# Nanobody replacements against aspartate 1-decarboxylase

The target is aspartate 1-decarboxylase from Thermoactinomycetaceae.

Target sequence: MLHMTCKGKIHRARVTEANLDYVGSISIDEQLMEAASIRPFEMVQINGLRSAQTWQTYTIPAPYGSGEICVNGPPAHLFRVGDLVIILSVGFFTESDLERFQHRTVLVDEQNHLVDVKTYTRQSAHHIRGGEGK

Starting nanobody, numbered sequentially rather than by an antibody scheme: QVQLVESGGGLVQPGGSLRLSCVASGFTEDWRFSNWFRQAPGKEREFVAGVLLSTGETYYADSVKGRFTVSRDDAKNTVYLQMNSLKPEDTGVYYCKRPSSETLSSLWGQGTQVTVSS

The two are predicted to dock like this:
């Protein structure tokens, strides 16, 4: 049995560009992708804080450490420059994989630069608090 | 009050080495990511390297991988950037930066000039 599991999260990053005429994707600062264990072309879910708007698309790396978060194509109808988003990365794991599973929550500053990475196991999940980041 | 002070910049020939230091004072546990950025004249600041102090994980821009190394001396509250095999493209002002995980704002040092020329 495969378990669909959230392996990484970029918490409350700010959309820096929205380009309706580009090919559908999300461009994410490669440093943030690395910190959240997101590889290029992996699918992510984008949750907007303004109105709970949600979109799923694939990732493209943006310049390392730039803080770039650019929504391309159709999601540019849902997200505006300046919107706060939560970007979720999921994987499919066997029970054996889950024995050594780690979830990574990436915190960013006002320029979307990396602040901290909080790592949780299934055993430490009860220590997660809703206000751990803004 | 929190402060970051960089030192160790200078003029060096291509292929040379420098070690930059960033001395931190007044910091609490919520200042967890120690970064180096650089800025060439007329260009934007760009990320160079960093260390996540809570885990020891290191991050390097592709342009410096294998040439630069971040290290730390926690007893001195100091983070180092060892720069080897320097190229003219490495010329710029080097800043250290630490963000706060509580306020999500960042503190920057004053910068130190690195010049690589023959």
């Amino acid at each position: 049995m495969l378990h669909m599991t959230c392996k990484g999260k970029i918490h409350r990053a700010r959309v820096t560009e929205a380009n309706l005429d580009y090919v559908g994707s999300i461009s994410i600062d490669e440093q943030l992708m690395e910190a959240a264990s997101i590889r290029p072309f992996e699918m992510v879910q984008i949750n907007g804080l303004r109105s709970a708007q949600t979109w799923q698309t694939y990732t493209i790396p943006a310049p390392y450490g730039s803080g770039e978060i650019c929504v391309n194509g159709p999601p540019a109808h849902l997200f505006r420059v300046g919107d706060l988003v939560i970007i979720l990365s999921v994987g499919f794991f066997t029970e054996s994989d889950l024995e050594r599973f780690q979830h990574r929550t990436v915190l960013v500053d006002e320029q979307n630069h990396l602040v901290d990475v909080k790592t949780y196991t299934r055993q430490s999940a009860h220590h997660i608090r809703g206000g751990e980041g803004k | 009050q929190v402060q970051l002070v960089e030192s160790g910049g200078g003029l060096v020939q291509p292929g040379g080495s420098l070690r930059l230091s960033c001395v931190a004072s007044g910091f609490t546990e919520d200042w967890r990511f120690s970064n180096w950025f650089r800025q060439a004249p007329g260009k934007e600041r760009e990320f160079v390297a960093g260390v996540l102090l809570s885990t020891g994980e290191t991050y390097y821009a592709d342009s410096v991988k294998g040439r630069f190394t971040v290290s730390r001396d926690d007893a001195k509250n100091t983070v180092y950037l060892q720069m080897n095999s320097l190229k003219p493209e490495d010329t710029g002002v080097y800043y250290c930066k630490r963000p706060s995980s509580e306020t999500l704002s960042s503190l920057w040092g004053q910068g130190t000039q690195v010049t690589v020329s023959s």

All structures and outcomes here are computed predictions, untested by experiment.

## Step 1: Y59Q

Q: The starting nanobody is the template, the design to beat. Its Y59, in CDR2, lies against target E34, A35, Y64 and L114. Does Y59Q reduce affinity?

A: Yes, predicted affinity falls sharply, and the template stays. No reliable binding arrangement emerges, perhaps because glutamine cannot cover the surface that the aromatic ring spans.

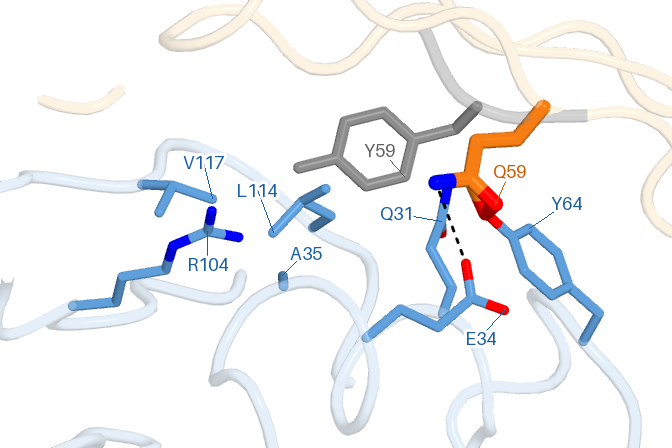
Y59Q near target E34, A35, Y64 and L114, with the old side chain gray, the new one orange and target residues blue. In every panel, a dashed line is a polar contact in that particular model; the description keeps to bonds found in a majority of the models.

## Step 2: F33P/K97V/L104F

Q: Binder F33, in CDR1, touches target L114. In CDR3, K97 forms a salt bridge with target D109 and a hydrogen bond to H113, while binder L104 meets target D109 and V115. With F33P/K97V/L104F, would binding remain the same?

A: No, it is predicted to decrease greatly, so the template stands. The variant's placement is uncertain. Losing the charge pair or the ring at 33 could be responsible, but the effects cannot be separated.

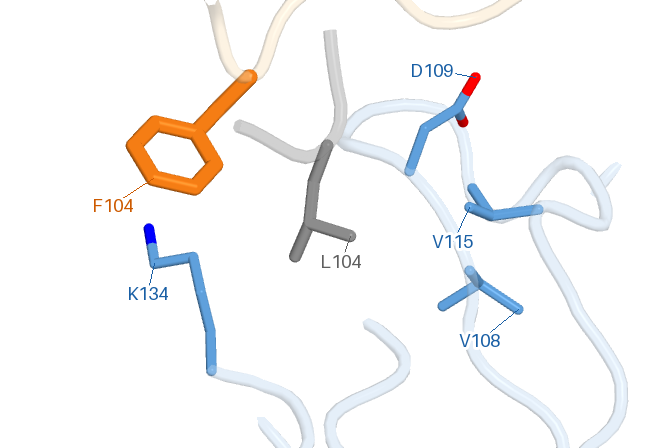
L104F overlaid on the template's pose, near target V108, D109 and V115.

## Step 3: Y59Q/P99G/S106N

Q: Binder Y59 sits by target Y64, while CDR3's P99 touches target V115 and its S106 hydrogen-bonds to target D109. Is it true, as my colleague thinks, that Y59Q/P99G/S106N binds more poorly?

A: Yes, far more poorly in the prediction, and it is dropped. Binder Q59 hydrogen-bonds to target Q31 and keeps Y64 but loses E34, A35 and L114. Binder G99 only grazes target V115, and the asparagine preserves the D109 bond. Lost packing is a likely cause, since Y59Q is costly alone.

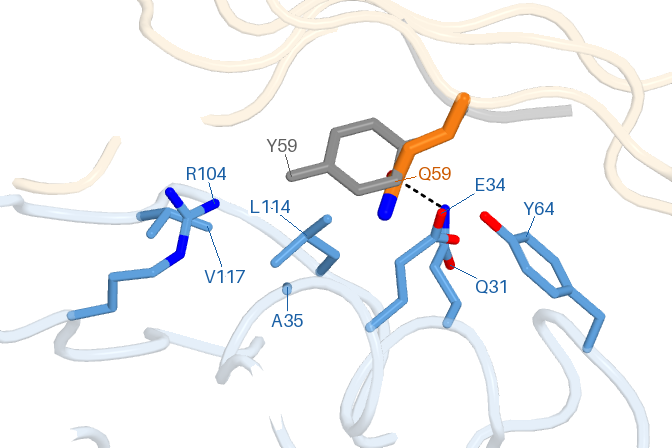
Y59Q with target Q31, E34, Y64 and L114.

## Step 4: L52T/Y59L/S100R

Q: In CDR2, L52 rests on target D116 and V117, and binder Y59 covers the patch around target Y64. CDR3's S100 just brushes target V115. Does L52T/Y59L/S100R reduce affinity?

A: Yes, computed affinity is much lower, and the template is unchanged. There is no dependable model of the contacts. Shrinking two packing residues may matter, though blame cannot be assigned here.

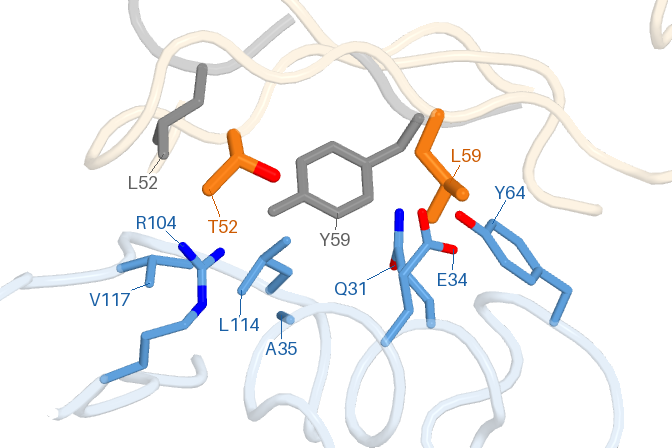
Y59L and L52T overlaid on the template's pose, near target Y64, L114 and V117.

## Step 5: Y59L

Q: Binder Y59 contacts target E34, A35, Y64 and L114. If Y59L were the only difference from the template, would binding remain the same?

A: No, a large decrease is expected, so tyrosine stays. The variant cannot be placed with confidence. Hydrophobicity alone seems insufficient, as leucine lacks tyrosine's reach, flat face and hydroxyl.

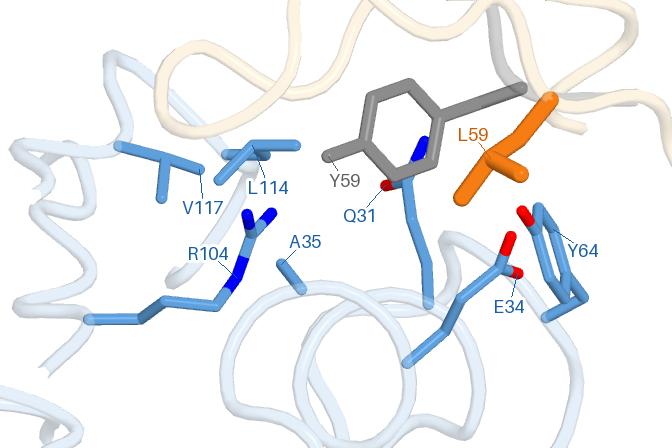
Y59L overlaid on the template's pose, beside target E34, A35, Y64 and L114.

## Step 6: R32S/F33Y

Q: In CDR1, R32 and F33 lean on target D116 and L114, respectively. My colleague expects R32S/F33Y to bind more poorly. Do you agree?

A: Yes, modelled binding is far weaker, and neither replacement is kept. Binder S32 still touches target D116, while the tyrosine contacts target L114 and V115 and hydrogen-bonds to Q31. These contacts do not explain the loss.

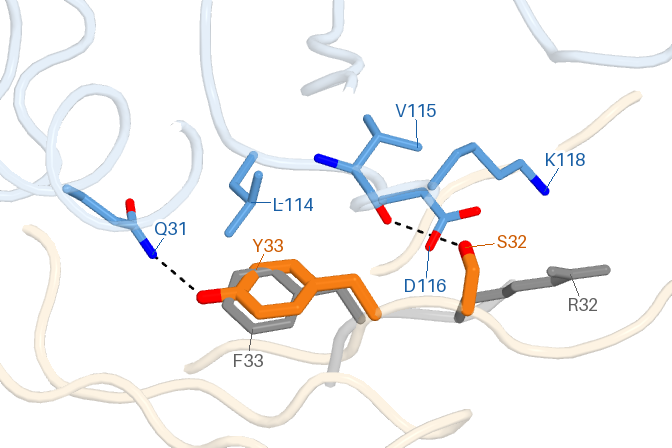
F33Y and R32S with target Q31, L114, V115 and D116.

## Step 7: Y59A

Q: Y59A removes the binder ring that touches target E34, A35, Y64 and L114. Does it reduce affinity?

A: Yes, predicted affinity drops steeply, and the template holds. No trustworthy pose results. A methyl group presumably leaves most of this patch uncovered.

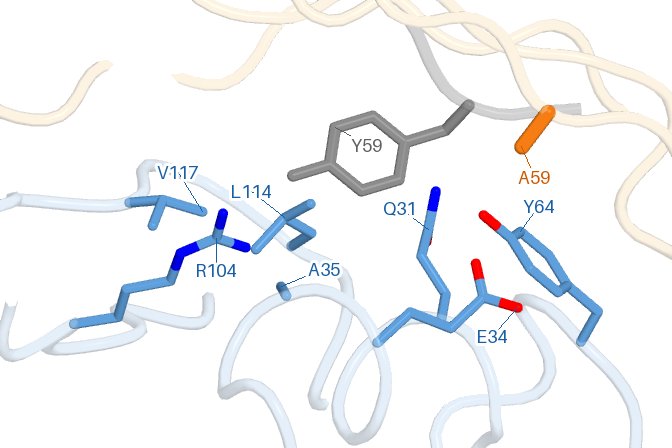
Y59A beside target E34, A35, Y64 and L114.

## Step 8: E57Y

Q: Binder E57, in CDR2, forms a salt bridge with target R104. With E57Y alone, would binding remain the same?

A: No, it is computed to weaken greatly, so glutamate stays. The bound arrangement becomes uncertain. Neutral tyrosine cannot balance arginine's charge, which suggests the salt bridge matters.

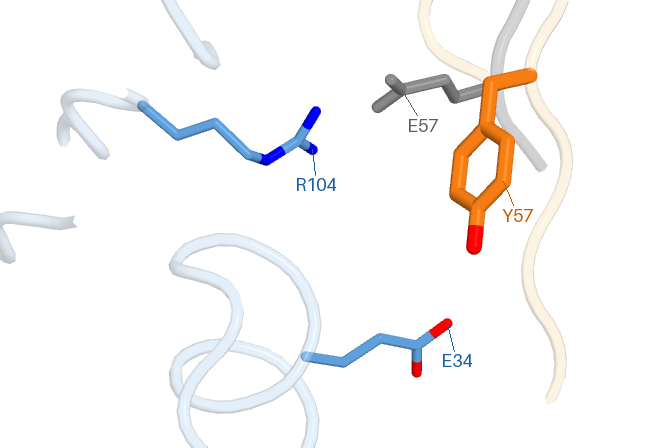
E57Y overlaid on the template's pose, near target E34 and R104.

## Step 9: S100N

Q: Binder S100 makes only glancing contact with target V115. Is my colleague right that S100N binds more poorly?

A: No, it is predicted to bind more strongly and becomes the template. N100 itself has no persistent target contact. Binder F33 and K97 gain packing against target V115 and H113, respectively, and binder L104 leaves target D109. The benefit may be indirect, through the shape of CDR3.

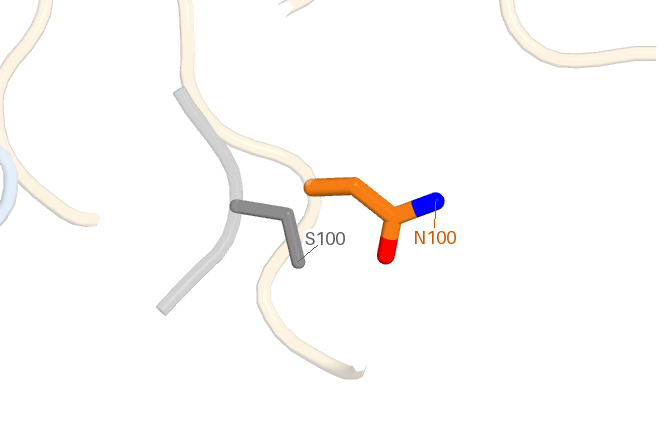
S100N, with no target residue close enough to be drawn.

## Step 10: R32E/F33N/S54G

Q: In this template, binder R32 forms a salt bridge with target D116, which CDR2's S54 grazes. Binder F33 rests on target L114 and V115, with a backbone hydrogen bond to the latter. Does R32E/F33N/S54G reduce affinity?

A: Yes, by a wide predicted margin, and it is discarded. Binder E32 puts negative charge beside target D116. The asparagine hydrogen-bonds to the backbone of target L114 and V115 but loses packing with L114, and the glycine makes no lasting contact. Repulsion and the missing ring may both contribute.

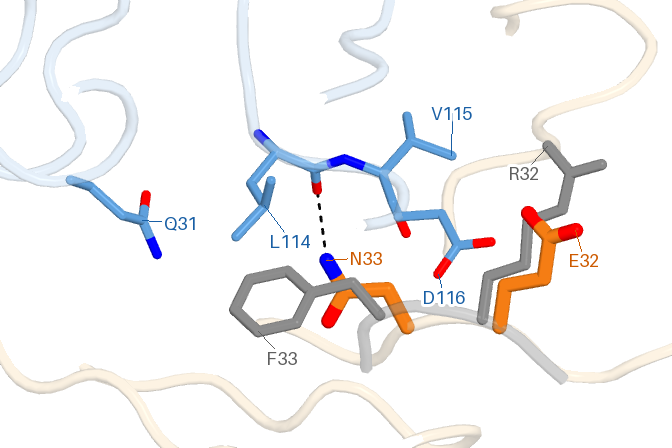
F33N and R32E near target L114, V115 and D116.

## Step 11: F33Y

Q: Binder F33 lies against target L114 and V115. If F33Y were the sole replacement, would binding remain the same?

A: No, modelled binding declines sharply, so phenylalanine stays. The ring keeps both neighbors, and the tyrosine hydrogen-bonds to target Q31. Binder Y59 now also touches that glutamine, while binder K97 loses packing with target H113. Accommodating the hydroxyl may shift the interface unfavorably.

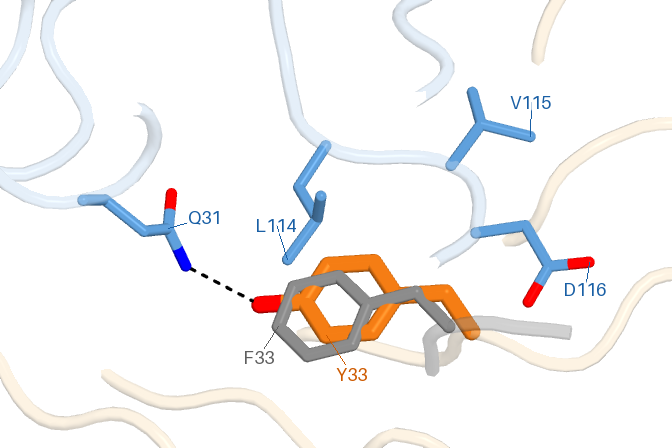
F33Y with target Q31, L114 and V115.

## Step 12: P99A/S105T

Q: In CDR3, P99 contacts target V115, and binder S105 scarcely reaches target E110. My colleague thinks P99A/S105T binds more poorly. What is your opinion?

A: Computed binding is stronger, and both replacements join S100N in the template. Binder A99 retains target V115, the threonine skims target D109 and E110, and binder K97 loses packing with target H113. The contacts offer no clear reason for the gain, and neither replacement can be credited alone.

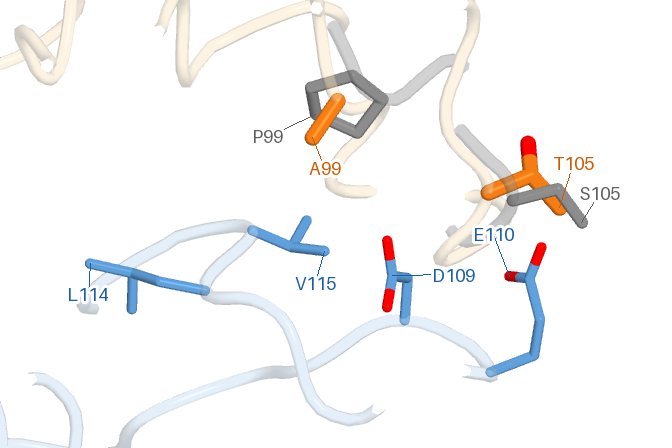
P99A and S105T near target D109, E110 and V115.

## Step 13: F33Q/T58V/S106N

Q: Binder F33 covers target L114 and V115, CDR2's T58 brushes target E34, and binder S106 hydrogen-bonds to target D109. Does F33Q/T58V/S106N reduce affinity?

A: Yes, expected affinity is far lower, and the template stays. Binder Q33 and N106 keep the same partners, binder V58 has no stable contact, and binder Y59 gains target Q31. Polar glutamine may suit the leucine and valine surface poorly, though its effect is not isolated.

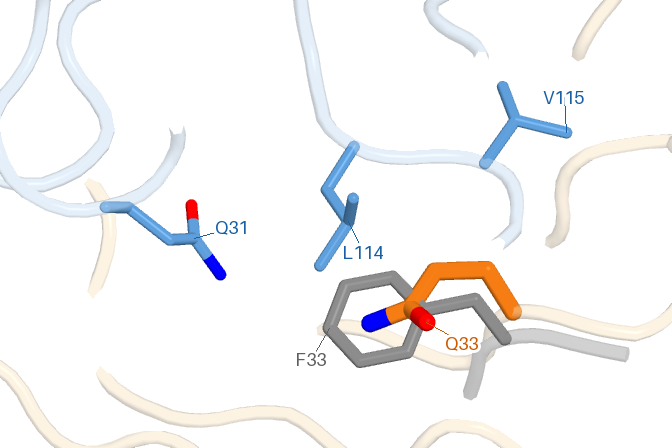
F33Q beside target Q31, L114 and V115.

## Step 14: L52M/L104Y

Q: Binder L52 touches target D116 and V117, and binder L104 now rests on target L107. With L52M/L104Y, would binding remain the same?

A: No, it is predicted to decrease, so both leucines stay. Binder M52 keeps target D116 but trades V117 for L114, while binder Y104 still meets target L107. Either the shifted packing or the bulkier ring could fit less well.

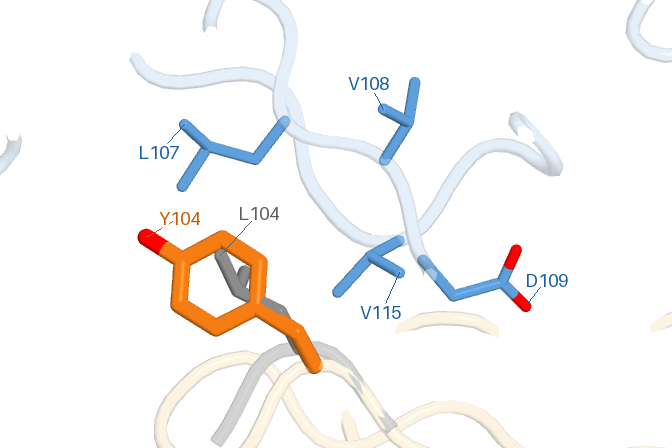
L104Y with target L107, D109 and V115.

## Step 15: R32S/L53W/L104M

Q: Binder R32 and L104 contact target D116 and L107, respectively, while CDR2's L53 has no regular partner. Does R32S/L53W/L104M bind more poorly, as my colleague suspects?

A: No, predicted binding is stronger, and all three enter the template. Binder S32 keeps target D116 and hydrogen-bonds to the V115 backbone. Binder M104 spans target L107 and V115, while the tryptophan makes no consistent contact. New hydrogen bonds link binder K97 and W108 to target Q111, and binder S101 to target D116. Binder D62 also no longer sits close to the like-charged target E30. The nanobody may seat more snugly, but no single replacement can take the credit.

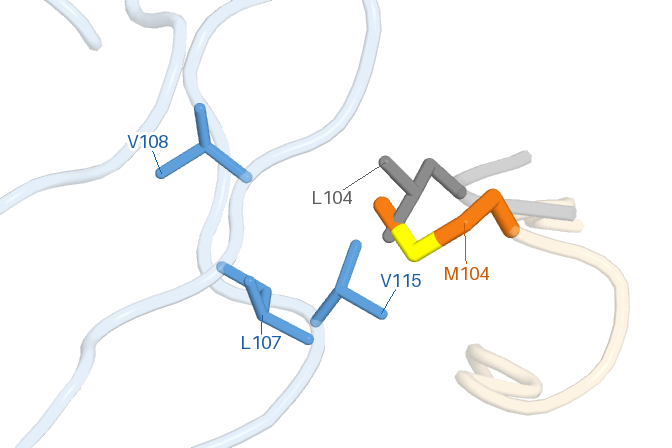
L104M near target L107, V108 and V115.

## Step 16: S32K/Y59D/N100L

Q: Binder S32 engages target V115 and D116, binder Y59 covers the patch around target Y64, and binder N100 now grazes target V115. Does S32K/Y59D/N100L reduce affinity?

A: Yes, modelled affinity falls greatly, and the template is retained. No credible pose is found. Y59D is a likely contributor, since it removes the ring and could put negative charge near target E34.

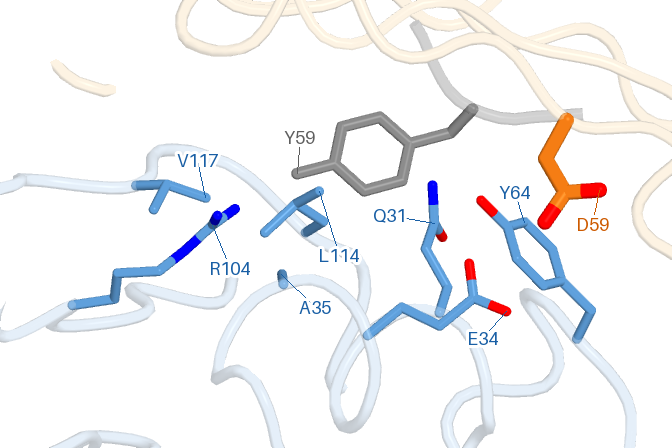
Y59D with target E34, A35, Y64 and L114.

## Step 17: F33Y/A99I/M104L

Q: Binder F33, A99 and M104 all touch target V115, with the ring also on target L114 and the methionine on target L107. With F33Y/A99I/M104L, would binding remain the same?

A: No, a large decrease is predicted, and the template stands. All three keep target V115, but the leucine misses L107, and the tyrosine again hydrogen-bonds to target Q31. Binder S54 gains a hydrogen bond to target D116, while binder S101, S106 and W108 lose theirs to the target. F33Y probably contributes, and extra bulk at 99 may displace CDR3.

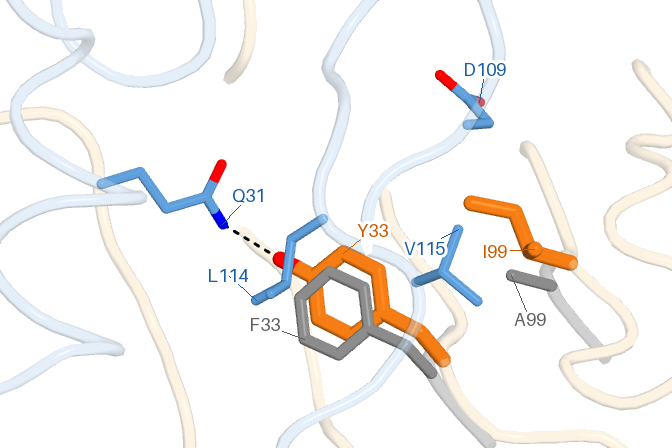
F33Y and A99I near target Q31, D109, L114 and V115.

## The resulting design: R32S/L53W/P99A/S100N/L104M/S105T

The best design comes from step 15, includes the replacements of steps 9 and 12, and is predicted to bind far better than the start.

Final sequence: QVQLVESGGGLVQPGGSLRLSCVASGFTEDWSFSNWFRQAPGKEREFVAGVLWSTGETYYADSVKGRFTVSRDDAKNTVYLQMNSLKPEDTGVYYCKRANSETMTSLWGQGTQVTVSS

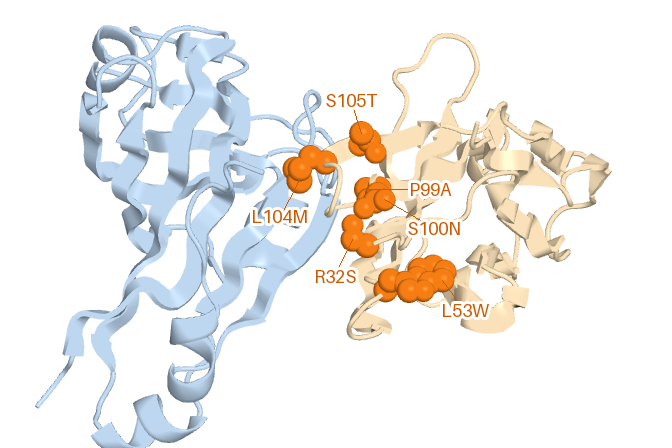
The whole final complex, with the target pale blue, the binder pale orange and side chains that differ from the start as orange spheres.

## What this target wants from a binder

The predictions favor nonpolar packing around target L114 and V115, flanked by matched charges. Binder position 59 prefers tyrosine, which reaches target E34, A35, Y64 and L114; glutamine, leucine and alanine each fare far worse. Binder position 33 prefers phenylalanine, and even an added hydroxyl is costly despite the new hydrogen bond. Binder E57 and K97 complement target R104 and D109, though only E57 is tested alone.

The favored combination also has small residues at binder 32 and 99, leucine at 52, flexible methionine at 104, and hydrogen bonds from S101, S106 and W108. That evidence comes from grouped replacements, and asparagine at 100 is the only isolated gain. Binder framework residues F37 and F47 add aromatic contacts but are never varied.

The predictions argue against removing the rings at binder 33 and 59 or breaking the salt bridges to target R104 and D109, and more tentatively against placing acidic side chains near target D116 or E34.